The target is a KTSC domain-containing protein from Pseudomonadota: MDRYKNLSGQSNVVAYELAQGSISVEFASGTYRTYVYDSNRPGPVMVAELQRLAVAGRGLNSYISSVVKSNFSRKY

The starting binder is a nanobody, numbered sequentially along its chain: QLQLVESGGGLVQAGGSMRLSCAASRNIRFYNVGWHRQAPGKQRELVAKIFDDGTIYADSVKGRFTISRDNTKNTVYLQMNSLKVEDTAVYYCAAHLAPEPDDYWGQGTQVTVSS

This is the structural model for those sequences.
Amino acid sequence: MDRYKNLSGQSNVVAYELAQGSISVEFASGTYRTYVYDSNRPGPVMVAELQRLAVAGRGLNSYISSVVKSNFSRKY
Amino acid sequence: QLQLVESGGGLVQAGGSMRLSCAASRNIRFYNVGWHRQAPGKQRELVAKIFDDGTIYADSVKGRFTISRDNTKNTVYLQMNSLKVEDTAVYYCAAHLAPEPDDYWGQGTQVTVSS
Repeated sequence: MDRYKNLSGQSNVVAYELAQGSISVEFASGTYRTYVYDSNRPGPVMVAELQRLAVAGRGLNSYISSVVKSNFSRKY
Repeated sequence: QLQLVESGGGLVQAGGSMRLSCAASRNIRFYNVGWHRQAPGKQRELVAKIFDDGTIYADSVKGRFTISRDNTKNTVYLQMNSLKVEDTAVYYCAAHLAPEPDDYWGQGTQVTVSS
């Protein structure tokens, strides 16, 4: 996994892994730590935005919180 | 178990200011925290929310309300300026740890703005 830059310094996101049509996101706290977003859930448009925000290091948590919400494919 | 307690509500004249506090029972550093309000006969609406690197505000309060947090006190504030009668509502604090689905809510504090 690649380290999330966490430019705000306050994000719960720790790391991410890009793949074609998907992204896995690792969180610092919570019941589950890793969430997978793919072309099925939430779909390719939101996955592309998740990938863009992950690389940018800012806004990923807020996009997940306010737009994607619980529309992930898998958690573990 | 996260508990939230709102305080600072009360009666204020139109044009006045008031600061609401939301005290958390534990560290809320990673939580997204928001203020919602519900006026009589209306649906609950988002007023302001603070994220890791940004804030959002309802259009009706932009420029008048400011949300902030103090992580050393596990407290989130809503500074309300230039209050209007239409701001009268019960104000609720809510916290959310993304990507988890559940929100935690306080019991609310009444804000009444008189003309």

All structures and outcomes here are computed, and none has been confirmed by experiment.

## Mutant 1: P99H

P99, in the binder's CDR3, rests against the target's F27 and Y35. With P99H, the starting design is predicted to remain the better binder, so it stays as the working design. The mutant cannot be placed reliably on the target. Proline's rigidity may help the loop with its present neighbours.

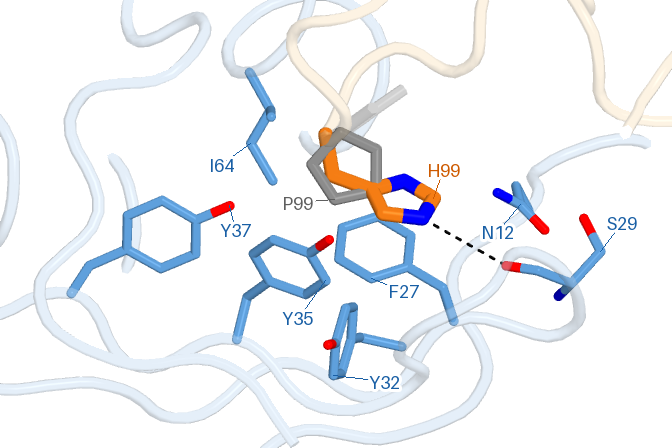
P99H, with the old side chain gray, the new one orange and target residues, including F27 and Y35, blue. Dashes in these pictures mark polar contacts in a single prediction; the text goes by what most predictions agree on, which may be fewer bonds.

## Mutant 2: D52T

D52 in CDR2 hydrogen-bonds to target S8 and S11 and lies against Q10 and N61. D52T is predicted to harm binding. No dependable pose emerges, but a branched, neutral threonine may suit this polar site less than a carboxylate does.

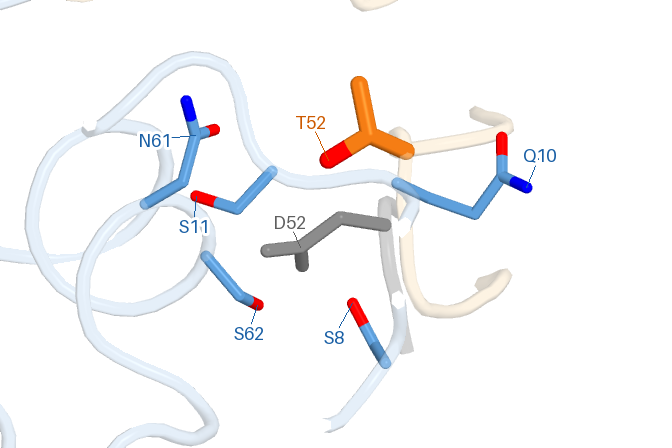
D52T beside target S8, Q10, S11 and N61.

## Mutant 3: F30T/N32S/D52Y

Along with D52, this changes two CDR1 residues: F30, which covers target Q10, S11, N12 and A28, and N32, which hydrogen-bonds to target N61 and S65. Predicted binding is worse than the working design's. The pose is uncertain, and the loss cannot be assigned to any one change.

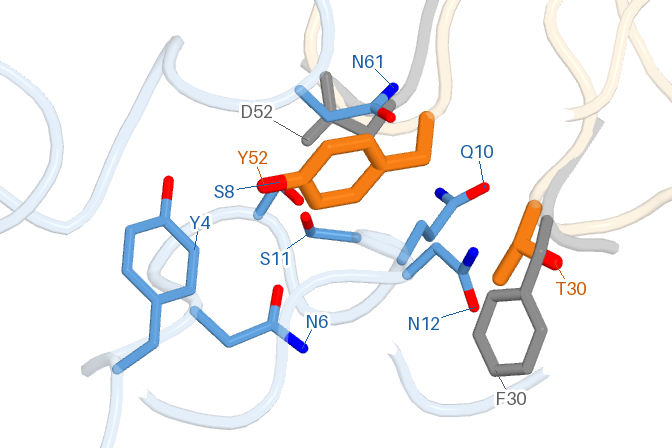
D52Y and F30T, laid onto the earlier design's pose, near target S8, Q10, N12 and N61.

## Mutant 4: D53E

D53 in CDR2 hydrogen-bonds to the backbone of target G59. With D53E, the nanobody is expected to bind less well. Its placement is unresolved, but since the charge is preserved, the extra length may be the problem.

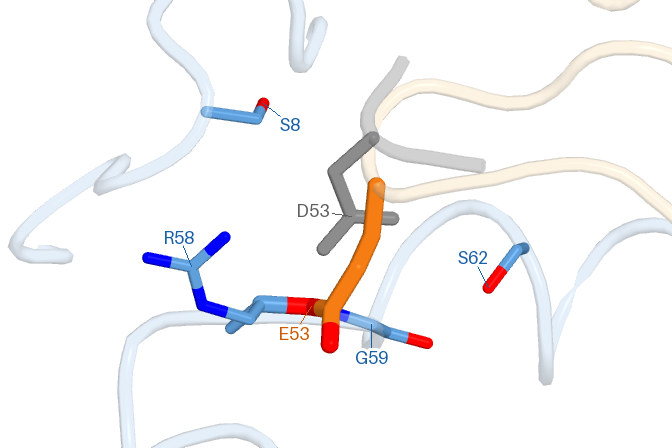
D53E near target R58, G59 and S62.

## Mutant 5: P99L

Leucine replaces the proline lying on target F27 and Y35. Binding is predicted to weaken. There is no reliable pose to inspect, though hydrophobicity alone is apparently not enough beside these rings.

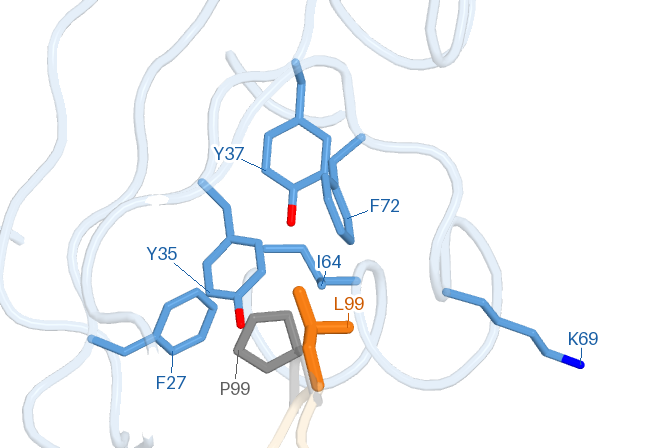
P99L with target F27, Y35 and I64.

## Mutant 6: F51V

F51 in CDR2 leans on S62 and S65 in the target's helix. The model estimates that F51V leaves binding about the same, and F51 is kept. Valine reaches only S62. Binder D52 gains a hydrogen bond to the target's S62 backbone while binder D53 loses its bond to G59, so gains and losses may cancel.

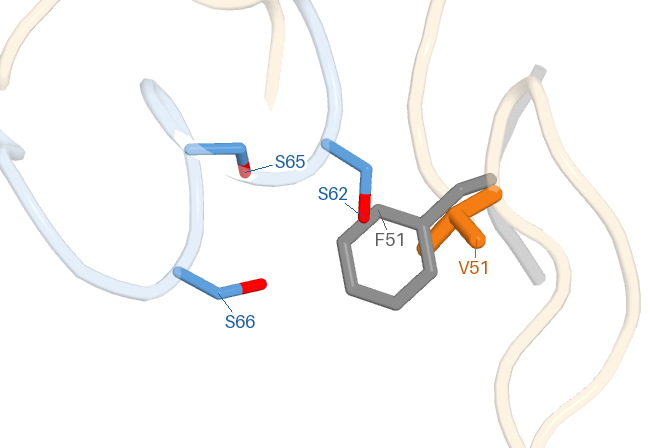
F51V facing target S62, S65 and S66.

## Mutant 7: D53Q

D53Q puts a longer, neutral amide where aspartate bonds to the backbone of target G59. The working design is predicted to remain the stronger binder. The mutant has no trustworthy pose. Together with D53E, this suggests that aspartate's short reach matters.

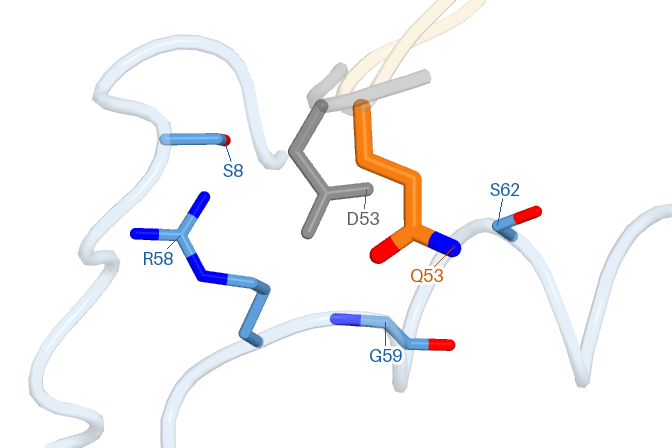
D53Q near target R58, G59 and S62.

## Mutant 8: R29L/F30H/L97Q

In CDR1, R29 grazes target G9 and Q10, and F30 covers the target's Q10 to N12 loop and A28. L97 in CDR3 brushes target N12, S29 and G30. The combination makes little difference to predicted binding and is set aside.

L29 now lies against target Q10, H30 bonds to the Q10 backbone and touches N12, and Q97 bonds to target S29. These gains may be offset, as binder A98 leaves target S65 and binder E100 loses its bond to the target's T31 backbone.

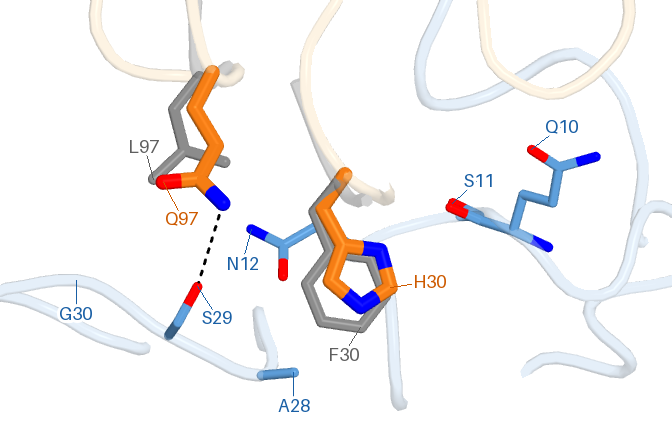
F30H and L97Q with target Q10, N12 and S29.

## Mutant 9: F30D

F30D swaps the ring over target Q10, S11, N12 and A28 for a small acid. Modelled binding is worse than the working design's. No clear pose results, but stripping water from a charge with no positive partner could be costly.

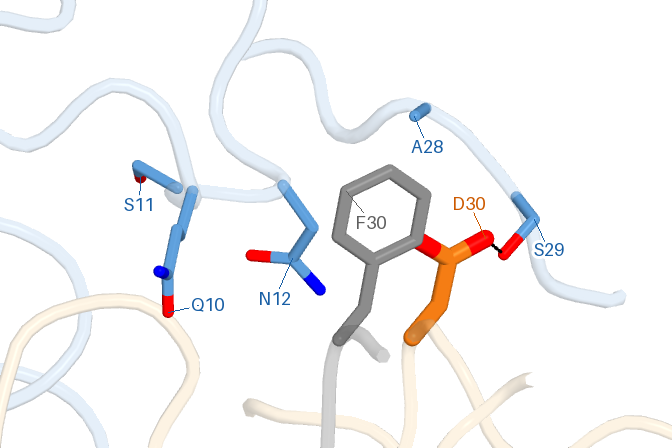
F30D beside target Q10, S11, N12 and A28.

## Mutant 10: F30L/F51L/D52E

Binder F30 and D52 both meet the target loop around Q10, while F51 rests on target S62 and S65. With all three changes, the nanobody is expected to bind about equally well, so the working design stands.

L30 touches target Q10, and L51 only skims Q10 and S62. E52 hydrogen-bonds to target Y4 and the backbones of G59, N61 and S62, while binder D53 loses its G59 bond. Binder R69 and L97 pick up target Q10 and N12, respectively. Glutamate may be taking over part of D53's role, although the individual effects cannot be separated.

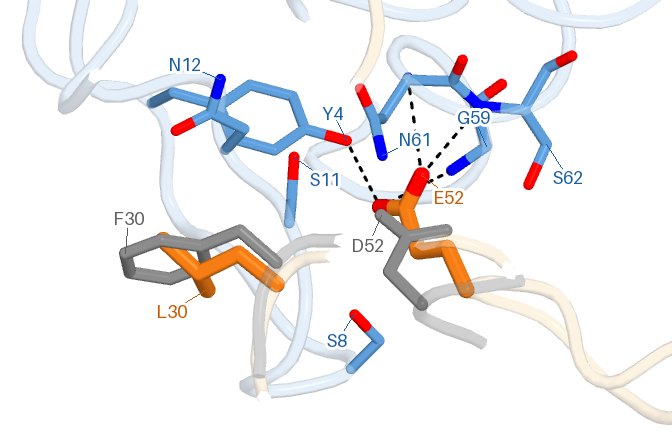
D52E and F30L with target Y4, N12, G59, N61 and S62.

## Mutant 11: F30L

Here F30L comes alone, replacing the ring on target Q10, S11, N12 and A28. Binding is predicted to improve greatly, and this becomes the working design.

L30 sits against target Q10 and N12. Binder D52 gains a side-chain hydrogen bond to target S8 and loses the one to S11, and framework residue N71 bonds to target Q10. The binder's A98 and E100 let go of target S65 and T31. A smaller, nonpolar side chain may let the binder settle better against this loop, a benefit presumably masked by the other changes in mutant 10.

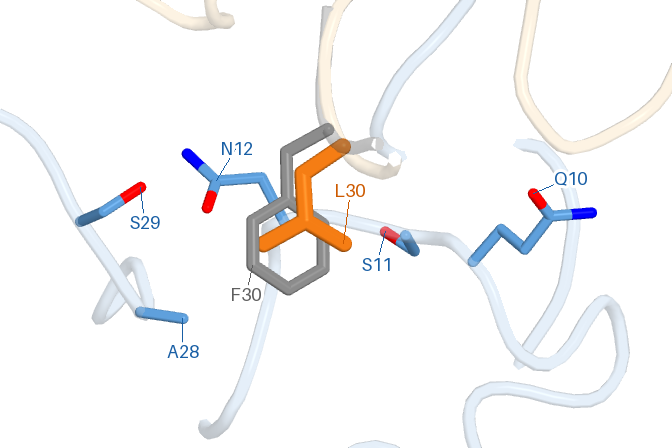
F30L beside target Q10, S11, N12 and A28.

## Mutant 12: P99F

P99 still rests on target F27 and Y35, and P99F puts an aromatic ring there. The model estimates a large drop in binding. With no credible pose, a poor fit of the bulky ring or a change in loop shape is only a guess.

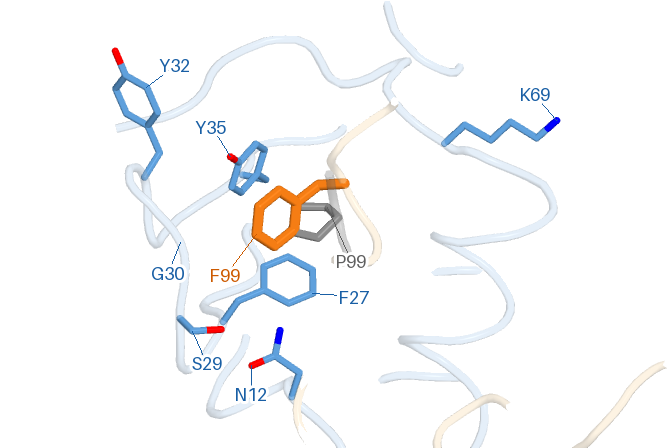
P99F among target F27, Y32 and Y35.

## Mutant 13: D52S/D53E/L97I

In the working design, D52 hydrogen-bonds to target S8 and N61, D53 bonds to target G59 and S62, and L97 touches target N12 and S29. The working design is predicted to be far the better binder. The mutant's placement is unreliable. D53E was unfavourable alone and may contribute, as may losing the acid at 52.

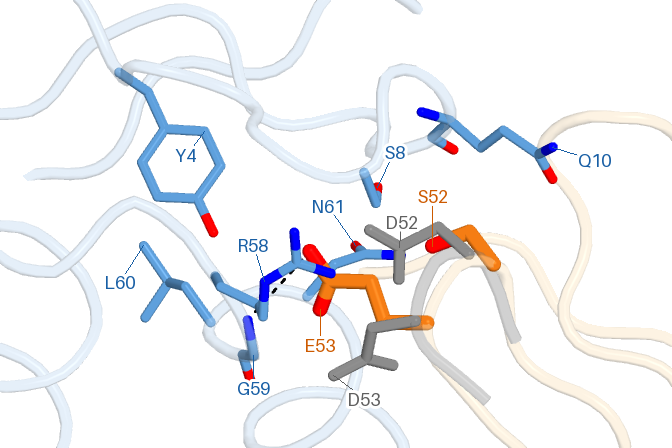
D52S and D53E near target S8, G59 and N61.

## Mutant 14: R29S/L97Q/P99E

R29 now bonds to the backbone of target G9 and lies along Q10. L97 meets target N12 and S29, and P99 meets target F27 and Y35. The combination is predicted to be very harmful to binding. No firm pose is found. A negative charge beside the aromatic patch is a plausible cause, but it is not tested alone.

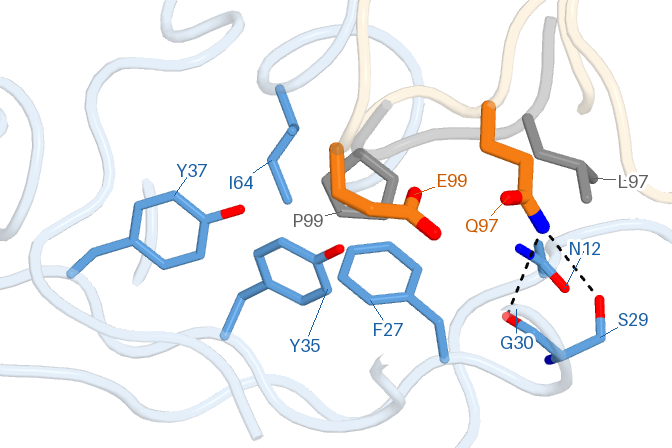
P99E and L97Q with target N12, F27, S29 and Y35.

## Mutant 15: D103P

D103, near the end of CDR3, has no lasting contact with the target. Predicted binding after D103P is better than the working design's, and the change is carried forward. Proline makes no steady contact either, so contacts do not explain the gain. It may restrain the loop in a useful shape.

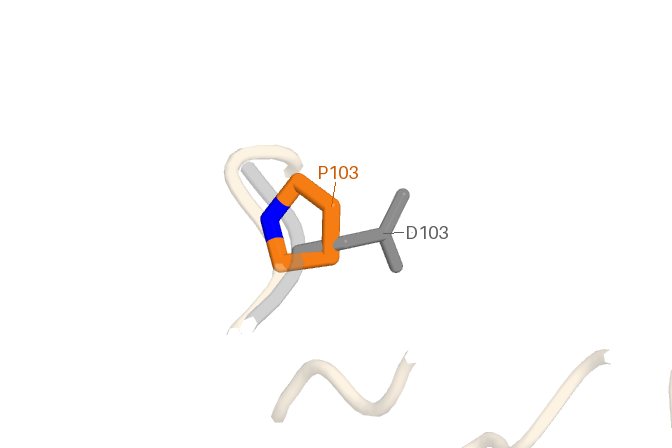
D103P, with no target residue close enough to be drawn.

## Mutant 16: H96R/L97A/P99H

In CDR3, H96 only grazes target S65, L97 touches target N12, and P99 lies on target F27 and Y35. With these changes the nanobody is expected to bind better, and all three enter the working design.

R96 hydrogen-bonds to the side chain and backbone of target S65, while A97 hardly reaches the target. H99 keeps the aromatic contacts and adds a bond to the backbone of target S29. Binder A98 settles on target I64 and N61, and L30 takes over its backbone bond to target N12. Binder R29 and L30 lose their respective contacts with target G9 and Q10. Since P99H was unfavourable in mutant 1, histidine's value probably depends on the surrounding changes.

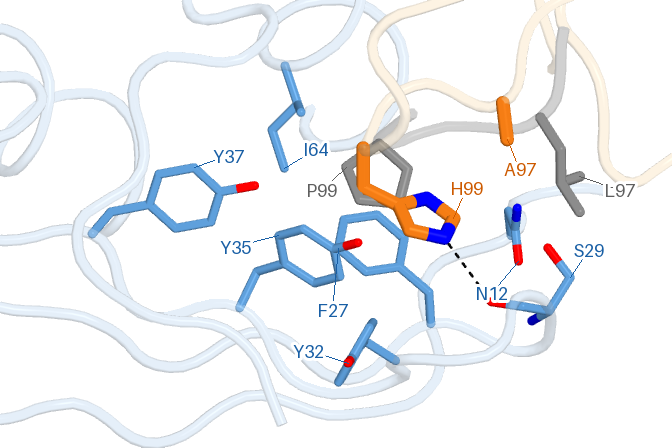
P99H and L97A with target N12, F27, S29, Y35 and I64.

## Mutant 17: H99P

H99P restores proline where histidine touches target F27 and Y35 and bonds to the S29 backbone. Binding is predicted to weaken sharply, so H99 stays. The pose becomes uncertain. Proline cannot donate that hydrogen bond, and its rigidity may no longer suit the altered loop.

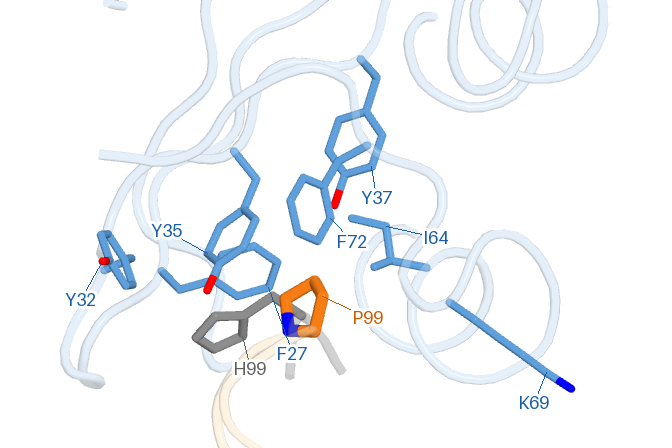
H99P among target F27, Y32 and Y35.

## Mutant 18: A97L

A97 makes only glancing contact with target N12 and S29, and A97L brings back the original leucine. The model estimates diminished binding, so A97 stays. L97 presses on target S29, and binder H99 gains a bond to target N12. Binder L30 touches target A28 but loses its backbone bond to N12, which suggests that alanine leaves room for that bond to form.

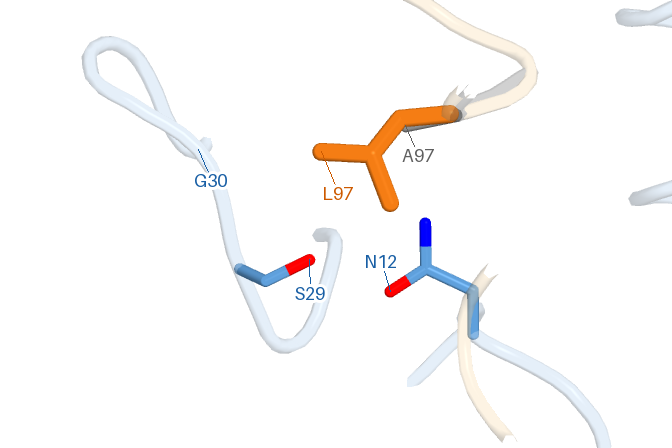
A97L near target N12, S29 and G30.

## What the predictions favour

The best design carries F30L/H96R/L97A/P99H/D103P and is predicted to bind far better than the start, with a confidently modelled interface: QLQLVESGGGLVQAGGSMRLSCAASRNIRLYNVGWHRQAPGKQRELVAKIFDDGTIYADSVKGRFTISRDNTKNTVYLQMNSLKVEDTAVYYCAARAAHEPDPYWGQGTQVTVSS

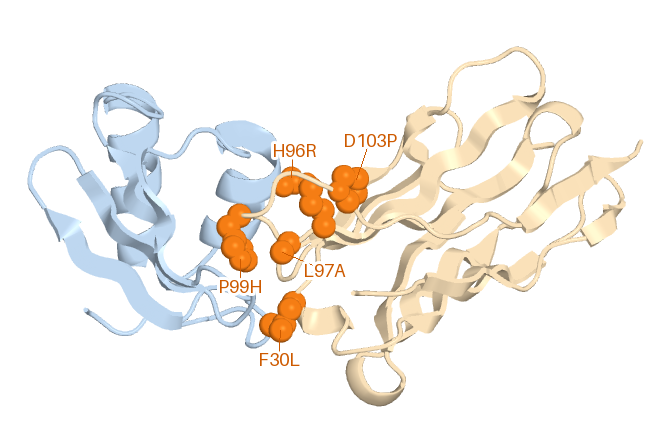
The final complex, with the target pale blue, the binder pale orange and side chains that differ from the start as orange spheres.

Against the target's polar S8 to N12 loop, the predictions favour a moderately sized hydrophobe, leucine, at binder position 30, with hydrogen bonds from R29 and N71. In CDR2 they favour short acids: D52 bridging target S8 and N61, and D53 meeting target G59 and S62. Along the target's helix, binder N32 and R96 supply hydrogen bonds, though H96R is never tested alone. F51 and A98 supply packing, and valine is tolerated at 51.

At the target's F27/Y35 patch, the preference depends on the rest of the binder. Proline does best at 99 in the original CDR3, whereas the loop carrying R96 and P103 prefers a small alanine at 97 and a histidine at 99 that can both pack and donate a hydrogen bond. The predictions argue against aspartate at 30, threonine at 52, longer side chains at 53, leucine or phenylalanine at 99 in the original loop, and extra bulk at 97 alongside H99.